Scientist: The target is a 4,5-dioxygenase from Vibrionaceae, possibly just one domain of it, and the binder is a 92-residue minibinder.

Target sequence: MQLNENRQYPQNLHHHYHAHVYFDSSSAAFAQQLRESIHHQLGVEIGRFHRKKVGPHTMWSYQILFQKNNFDTVVNWLELQRKHLSILIHGVTGDDYLDHTDNAYWLGESVELDLSAFTASPKMT

Starting binder: RREEEEARYYLRWFIYESESSSGGYVPLSDAEYEAYYSYLYGVLLRYIRSVRRRRGSSSSSSLSSSERRELRRRYEEAAREFLRRVRRSRSQ

Co-folded model of the target and the binder:
Amino acid sequence: MQLNENRQYPQNLHHHYHAHVYFDSSSAAFAQQLRESIHHQLGVEIGRFHRKKVGPHTMWSYQILFQKNNFDTVVNWLELQRKHLSILIHGVTGDDYLDHTDNAYWLGESVELDLSAFTASPKMT
Amino acid sequence: RREEEEARYYLRWFIYESESSSGGYVPLSDAEYEAYYSYLYGVLLRYIRSVRRRRGSSSSSSLSSSERRELRRRYEEAAREFLRRVRRSRSQ
Repeated sequence: MQLNENRQYPQNLHHHYHAHVYFDSSSAAFAQQLRESIHHQLGVEIGRFHRKKVGPHTMWSYQILFQKNNFDTVVNWLELQRKHLSILIHGVTGDDYLDHTDNAYWLGESVELDLSAFTASPKMT
Repeated sequence: RREEEEARYYLRWFIYESESSSGGYVPLSDAEYEAYYSYLYGVLLRYIRSVRRRRGSSSSSSLSSSERRELRRRYEEAAREFLRRVRRSRSQ
């Protein structure tokens, strides 16, 4: 496999994106500070600060909604500011399984996702 | 308790589906969100308990498709009612 394949780095192939910032009880204070910085510096739509698992997310998290026209700005900013937090970035295409697999990218260490409620691709059945 | 775990599981996914929708829902404060979660948890738990009481305590099977549809209907009705109450109280 060639080293110049940039499959780890997010590519701007979609029109709509979500990012999910993951944290736990020990990192919650920083995650909250980061959420405020995202709001004030990027101005993107931000979801609730969840101190509970929601959907496929197996850690605490909040989501950020952004678009193709600000993808590079948002992704680069998040990488520079996230410190030790993991961030999932995925396309929003209408296919939840694909969006959390082939259309997903990670900043930092990946987090195990619970995909059990999503419909798998026919090729995978 | 198994019923409580089931209620949390379904609520976890119903909340996800609601938040992943790109528009239309009312933003909630932290306090409002905790009240929202607790209210909906109670709604789901009461239905799950009623199903299990009807089936008998020995059943360990998941909710049927029709029971899951009814659970979602109850969730949606309760969520709309809660959000309507929040909007009403903010206008006062």

Where does the binder sit?

Colleague: Mostly on a target loop running from G47 to H57, rich in basic residues such as R48, R51 and K52. Nearby are the target's strand residues H18 and Q63, and a patch formed by D114, A117 and F118. The binder approaches with its first two helices and the loop between them. All structures and outcomes here come from computation, not measurement.

Scientist: What does S20Q, in the binder's first helix, do?

Colleague: It is predicted to boost binding. Serine only grazes the target's H18 and Q63, whereas glutamine hydrogen-bonds to both, presumably because its amide reaches farther. The binder's Y16 also gains contact with target H57, though binder E19 gives up some contact with H50 and Q63. This candidate becomes the running best.

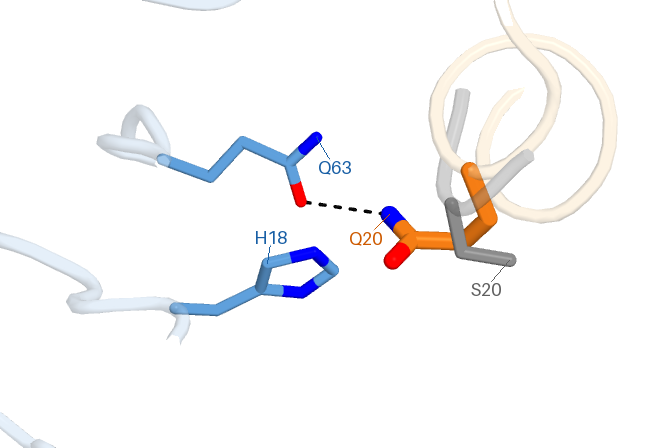
S20Q beside target H18 and Q63, with the old side chain in gray, the new one in orange and target residues in blue. Throughout, dashed lines are the polar contacts of just the one model drawn; some don't hold up in repeat predictions, and the text doesn't count them.

Scientist: And E34R, in the second helix?

Colleague: The modelled interaction gets weaker. Glutamate forms a salt bridge with the target's K52, but arginine finds no lasting partner, and the binder's Q20 loses its hydrogen bonds too. A positive charge probably sits poorly beside this basic loop. E34 stays.

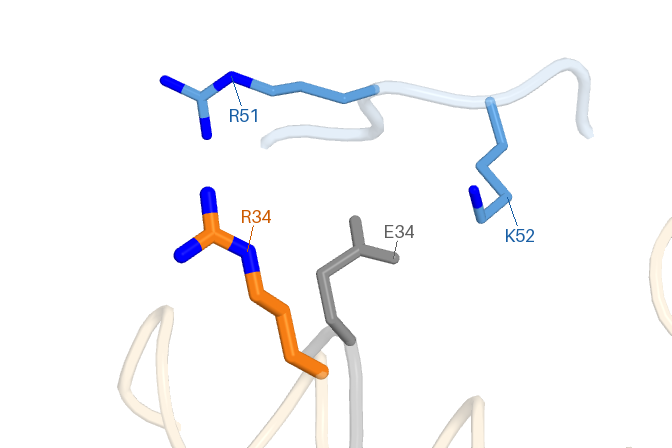
E34R near target R51 and K52.

Scientist: How does Q20M fare?

Colleague: It is disfavored by the calculation. Methionine rests against the target's H18 but cannot replace glutamine's hydrogen bonds to H18 and Q63. Length alone seems insufficient without the polar tip, so Q20 is kept.

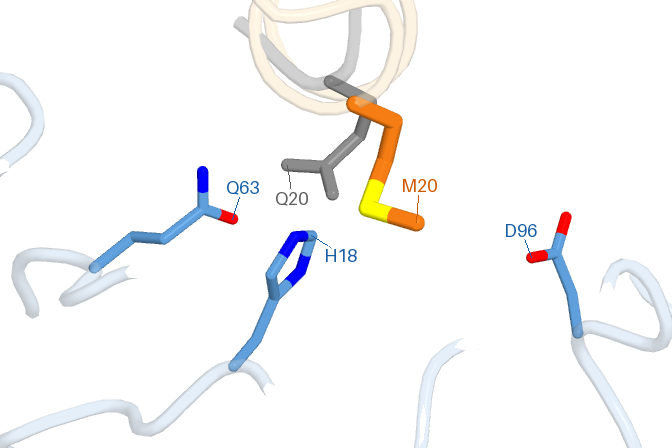
Q20M with target H18, Q63 and D96.

Scientist: What about Y37V, in the second helix?

Colleague: Predicted binding is about the same. Tyrosine lies against the target's K52, while the shorter valine hardly reaches it, and the salt bridge from binder E34 disappears. That suggests these K52 contacts are dispensable, and that E34R involves more than a lost salt bridge. The running best keeps Y37.

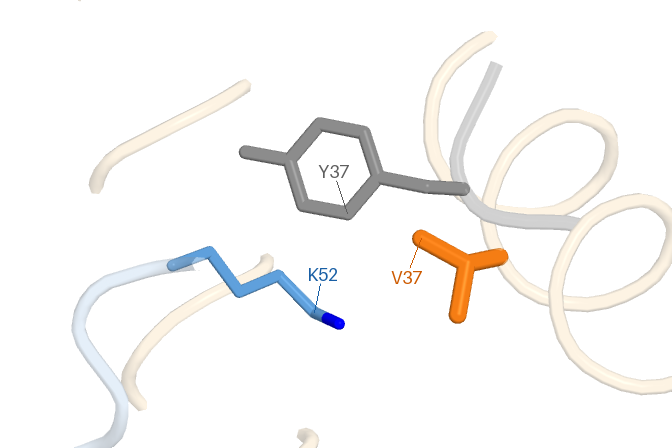
Y37V next to target K52.

Scientist: Suppose two loop positions change together, P27A/S62P?

Colleague: That candidate is a better predicted binder. A27 brushes the target's R48, where proline has no stable contact, and the binder's Y25 now leans on target H50. Position 62 makes no lasting contact either way. Removing proline may let the first loop settle, but neither swap can be credited separately. Both enter the running best.

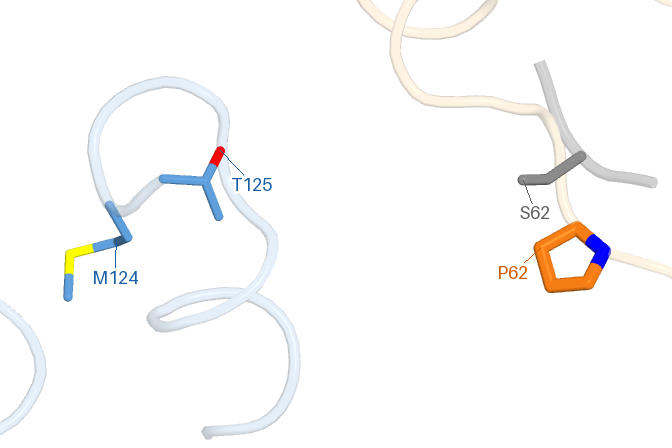
S62P with target M124 and T125.

Scientist: What comes of W13Y/E19Y/V26Q/A27G?

Colleague: The modelled interaction gets much weaker, and no reliable pose emerges. In the running best, binder W13 covers the target's G55, P56, A117 and F118, while E19 hydrogen-bonds to H50 and the R48 backbone. Binder V26 and A27 also lie by R48. Several anchors change at once, so the cause is unclear, and none of the swaps is kept.

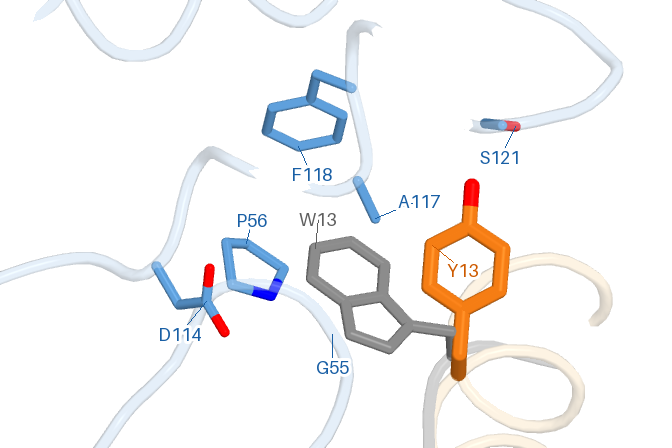
W13Y, overlaid on the earlier pose, with target G55, P56, D114, A117, F118 and S121.

Scientist: And Y9E/E19V/Y25E/L28M?

Colleague: The calculation strongly disfavors it, and cannot place the binder with confidence. Valine lacks E19's hydrogen-bonding carboxylate, and glutamate lacks the ring that Y25 lays against the target's R48 and H50. Binder Y9 only skims the target, and L28 bonds through its backbone. The first two losses look likelier to matter, but are not isolated. The candidate is dropped.

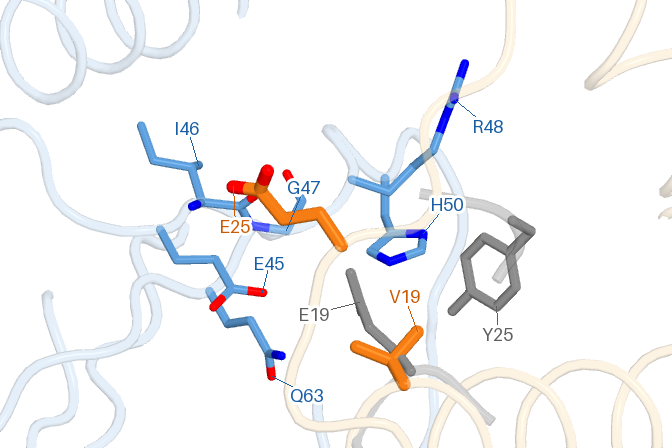
E19V and Y25E, overlaid on the earlier pose, with target E45, I46, G47, R48, H50 and Q63.

Scientist: What happens with W13L/E19S?

Colleague: This is a far poorer predicted binder, with no trustworthy pose. Leucine offers less surface than tryptophan for the patch around target P56 and F118, and serine is probably too short to span R48 and H50 as glutamate does. Either could be responsible, and both are discarded.

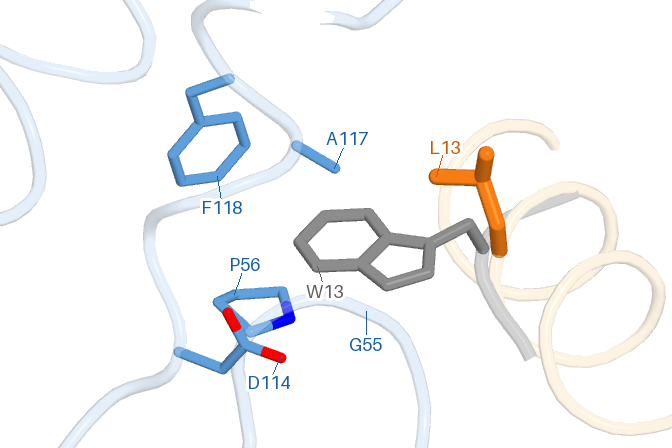
W13L, overlaid on the earlier pose, with target G55, P56, D114, A117 and F118.

Scientist: How about A27I/S29G, in the loop after the first helix?

Colleague: The pair is predicted to diminish binding sharply. Neither new residue holds contact with the target, and R48 loses its backbone hydrogen bonds with binder residues 28 and 29 and its salt bridge with binder D30. Branched isoleucine or flexible glycine may alter the loop shape those bonds need. A27 and S29 stay.

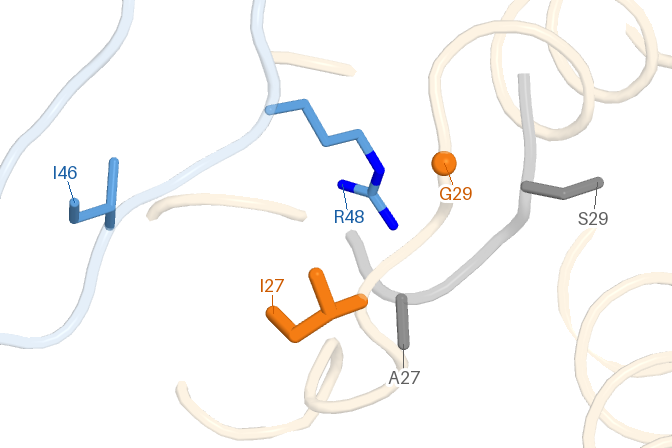
S29G and A27I near target I46 and R48.

Scientist: What does W13F do by itself?

Colleague: The modelled interaction becomes much weaker. Yet phenylalanine touches the same target residues, G55, P56, A117 and F118, and binder Y9 even gains a hydrogen bond to S116. The contacts don't explain the drop, though the smaller ring may fill the space less well. W13 remains.

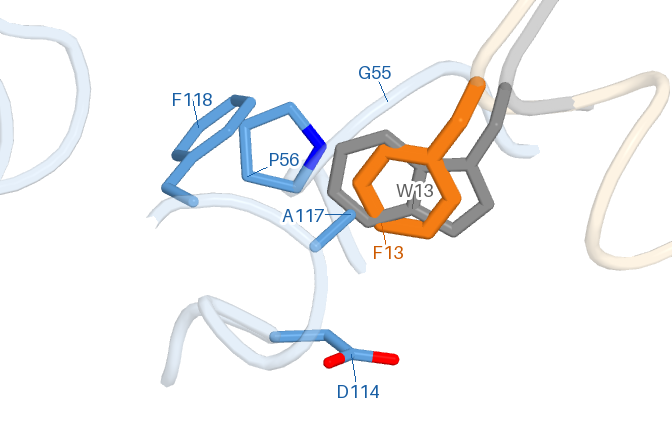
W13F among target G55, P56, D114, A117 and F118.

Scientist: And R12L/Y33F/R46E/S65A, spread over three helices?

Colleague: The calculation favors it. L12 gives up arginine's salt bridge to target D114 and its side-chain hydrogen bond to G55, but keeps the backbone-to-backbone bond with G55 and nestles against K52 and V54. F33 lies on the target's R48 as tyrosine does, and positions 46 and 65 make no stable contact. Shedding positive charge may suit this basic site, although the swaps' effects are entangled. All four join the running best.

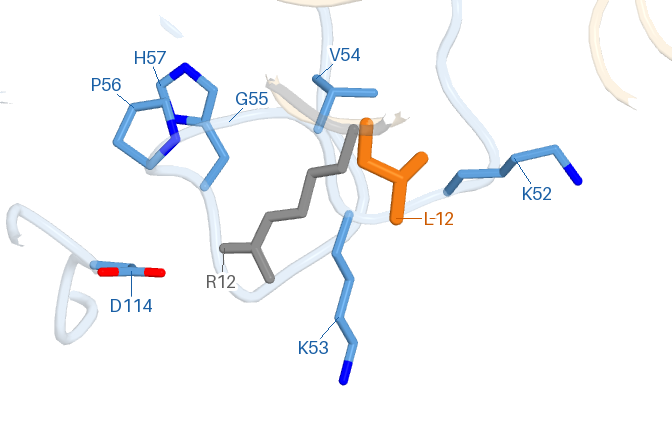
R12L with target K52, K53, V54, G55, P56, H57 and D114.

Scientist: What is the result of L12R/V26E?

Colleague: It is heavily disfavored by the calculation. R12 regains the salt bridge to target D114, but the pose moves. E26 loses valine's packing and backbone bond with target R48, and binder Y25 lets go of R48 too. An acid near an arginine is thus no guarantee of a salt bridge. Either swap may contribute, and neither is kept.

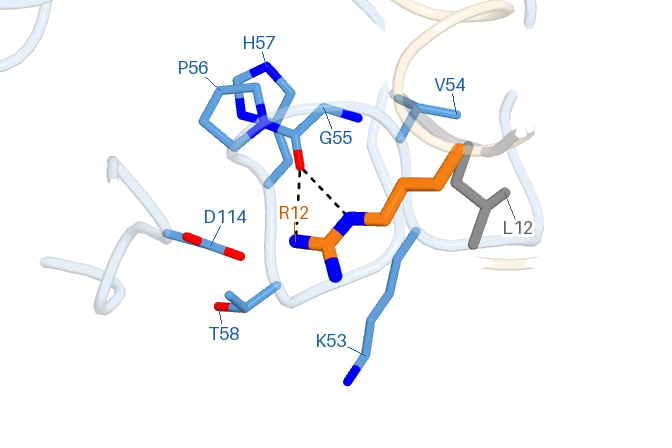
L12R with target K53, V54, G55, P56, H57, T58 and D114.

Scientist: How does W13F fare on the current running best?

Colleague: It is predicted to diminish binding here too. Phenylalanine retains the target's G55, A117 and F118 but loses P56 and D114, both of which tryptophan reaches in this design. That fits a need for the larger ring, so W13 stays.

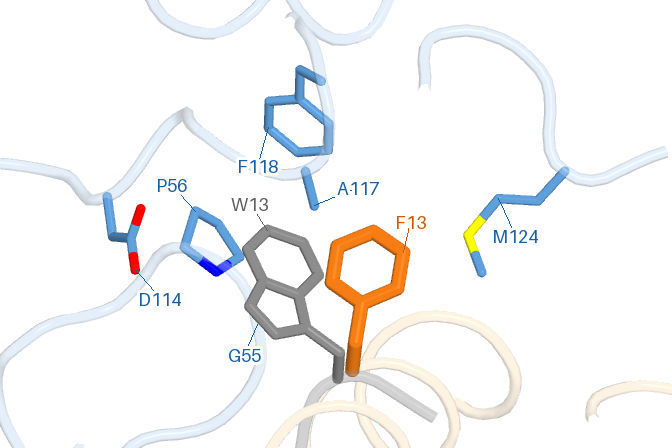
W13F with target G55, P56, D114, A117, F118 and M124.

Scientist: What about D30E/F33D, in the second helix?

Colleague: The result is a poorer predicted binder. D30 pairs with the target's R48 and R51, whereas E30 pairs only with R51. D33 forms a salt bridge to R48 in place of ring packing, but the pose shifts, and binder Y25 and Q20 each lose a hydrogen bond. The new charge pair apparently doesn't make up for that, so D30 and F33 remain.

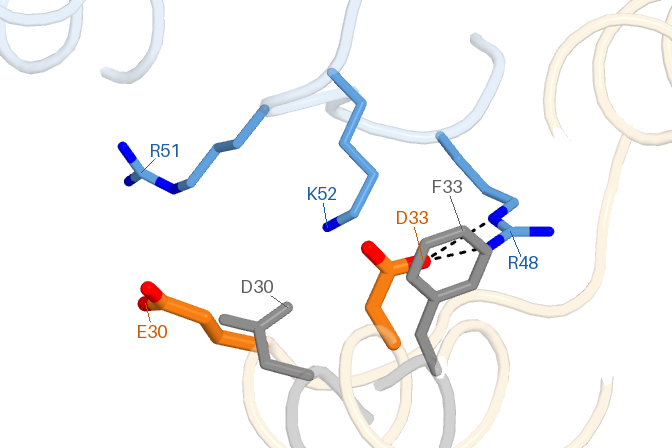
D30E and F33D beside target R48, R51 and K52.

Scientist: And Y9A/E19K/Y25W/L28R?

Colleague: Predicted binding falls steeply, leaving no dependable pose. Alanine cannot make Y9's hydrogen bond to target S116, and position 25 gets a bulkier ring. K19 and R28 put positive charge where the running best meets the target's R48. Repulsion is plausible but not isolated, and the candidate is set aside.

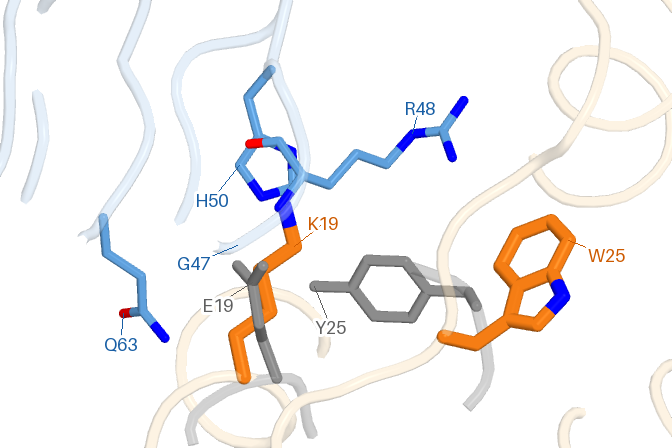
E19K and Y25W, overlaid on the earlier pose, with target G47, R48, H50 and Q63.

Scientist: What does E19R/L28N give?

Colleague: A much weaker modelled interaction, with the binder's placement uncertain. Arginine cannot accept the hydrogen bonds that glutamate can from the target's R48 backbone and H50, and asparagine might disturb L28's backbone bond to R48. Every candidate so far that replaces E19 lacks a reliable pose, though always with other swaps present. E19 and L28 stay.

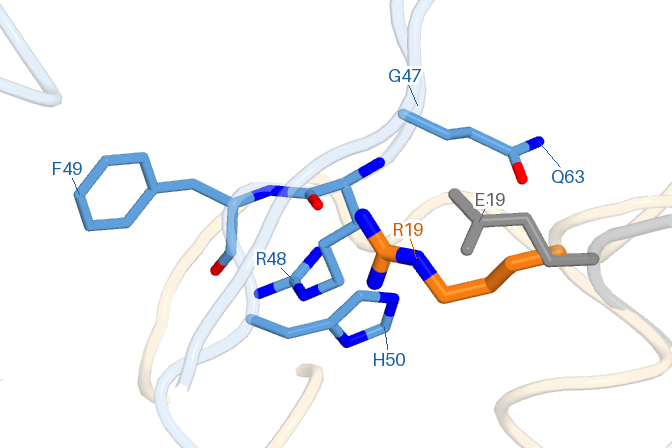
E19R, overlaid on the earlier pose, with target G47, R48, F49, H50 and Q63.

Scientist: How does F33S do?

Colleague: The calculation disfavors it by a wide margin. Serine loses the ring's contact with target R48, and the backbone bonds from binder Y25 and V26 to R48 go as well. An aromatic ring here, phenylalanine or tyrosine, seems to hold the arginine where the binder's loop can grip it. F33 is retained.

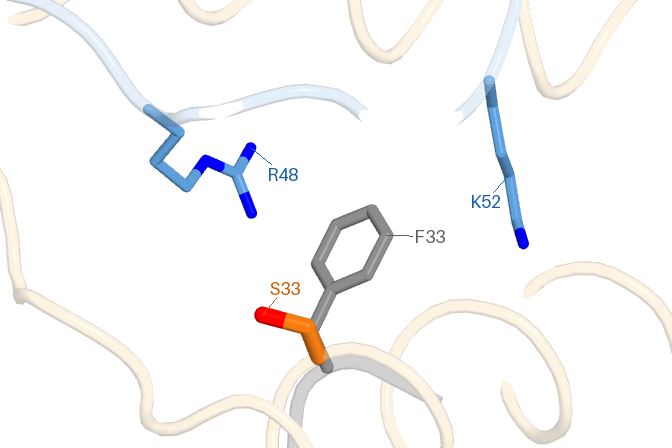
F33S near target R48 and K52.

Scientist: And L12R/W13F/F33Y/A65S?

Colleague: That combination is predicted to diminish binding greatly. R12 recovers its salt bridge to target D114, Y33 still rests on R48, and S65 stays clear of the target. F13 loses contact with D114 and F118. W13F is disfavored alone, so it probably contributes, but the three reversions may too. The running best is unchanged.

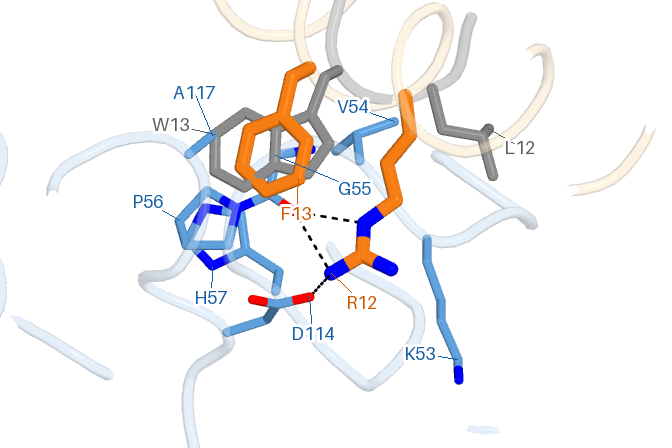
L12R and W13F with target K53, V54, G55, P56, H57, D114 and A117.

Scientist: What about A65M, in the third helix?

Colleague: The modelled interaction is essentially unchanged. Alanine has no lasting target contact and methionine just grazes the target's M124, which suggests a peripheral position. A65 is kept.

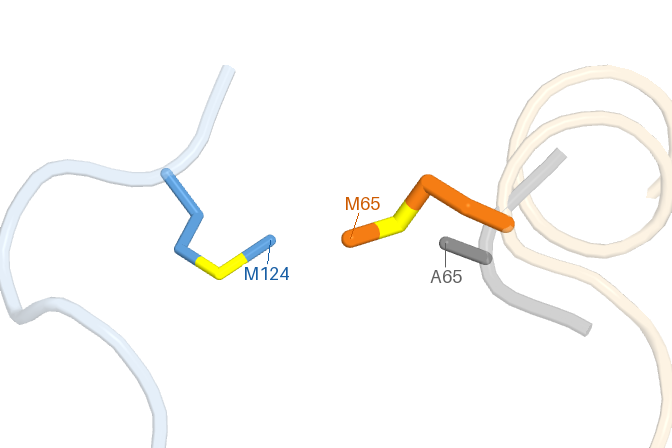
A65M next to target M124.

Scientist: Which design is best overall?

Colleague: The one carrying R12L/S20Q/P27A/Y33F/R46E/S62P/S65A. It is a far better predicted binder than the start, with a confidently modelled interface.

Final binder: RREEEEARYYLLWFIYESEQSSGGYVALSDAEFEAYYSYLYGVLLEYIRSVRRRRGSSSSSPLSASERRELRRRYEEAAREFLRRVRRSRSQ

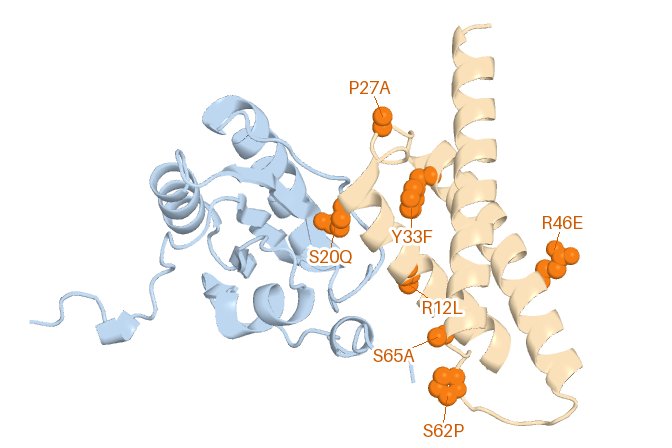
The final complex, with the target in pale blue, the binder in pale orange and side chains that differ from the start as orange spheres.

Scientist: So what does this target want from a binder?

Colleague: On the first helix, the predictions favor tryptophan at 13 over the target's P56, A117 and F118, with Y16 alongside, and glutamine at 20 to hydrogen-bond with H18 and Q63. They also favor glutamate at 19, facing R48 and H50, and leucine at 12, although that evidence comes only from combined swaps.

Around the target's R48, they favor a binder loop from Y25 to S29 shaped for backbone hydrogen bonds, D30 for salt bridges, and an aromatic ring at 33. Binder positions 37 and 65 look more tolerant.

The predictions argue against a smaller ring at 13, a nonpolar side chain at 20, serine at 33 and swaps that pull the loop off R48. They also disfavor positive charge facing the target's basic loop, as at 34, yet added salt bridges do not make up for a disturbed fit.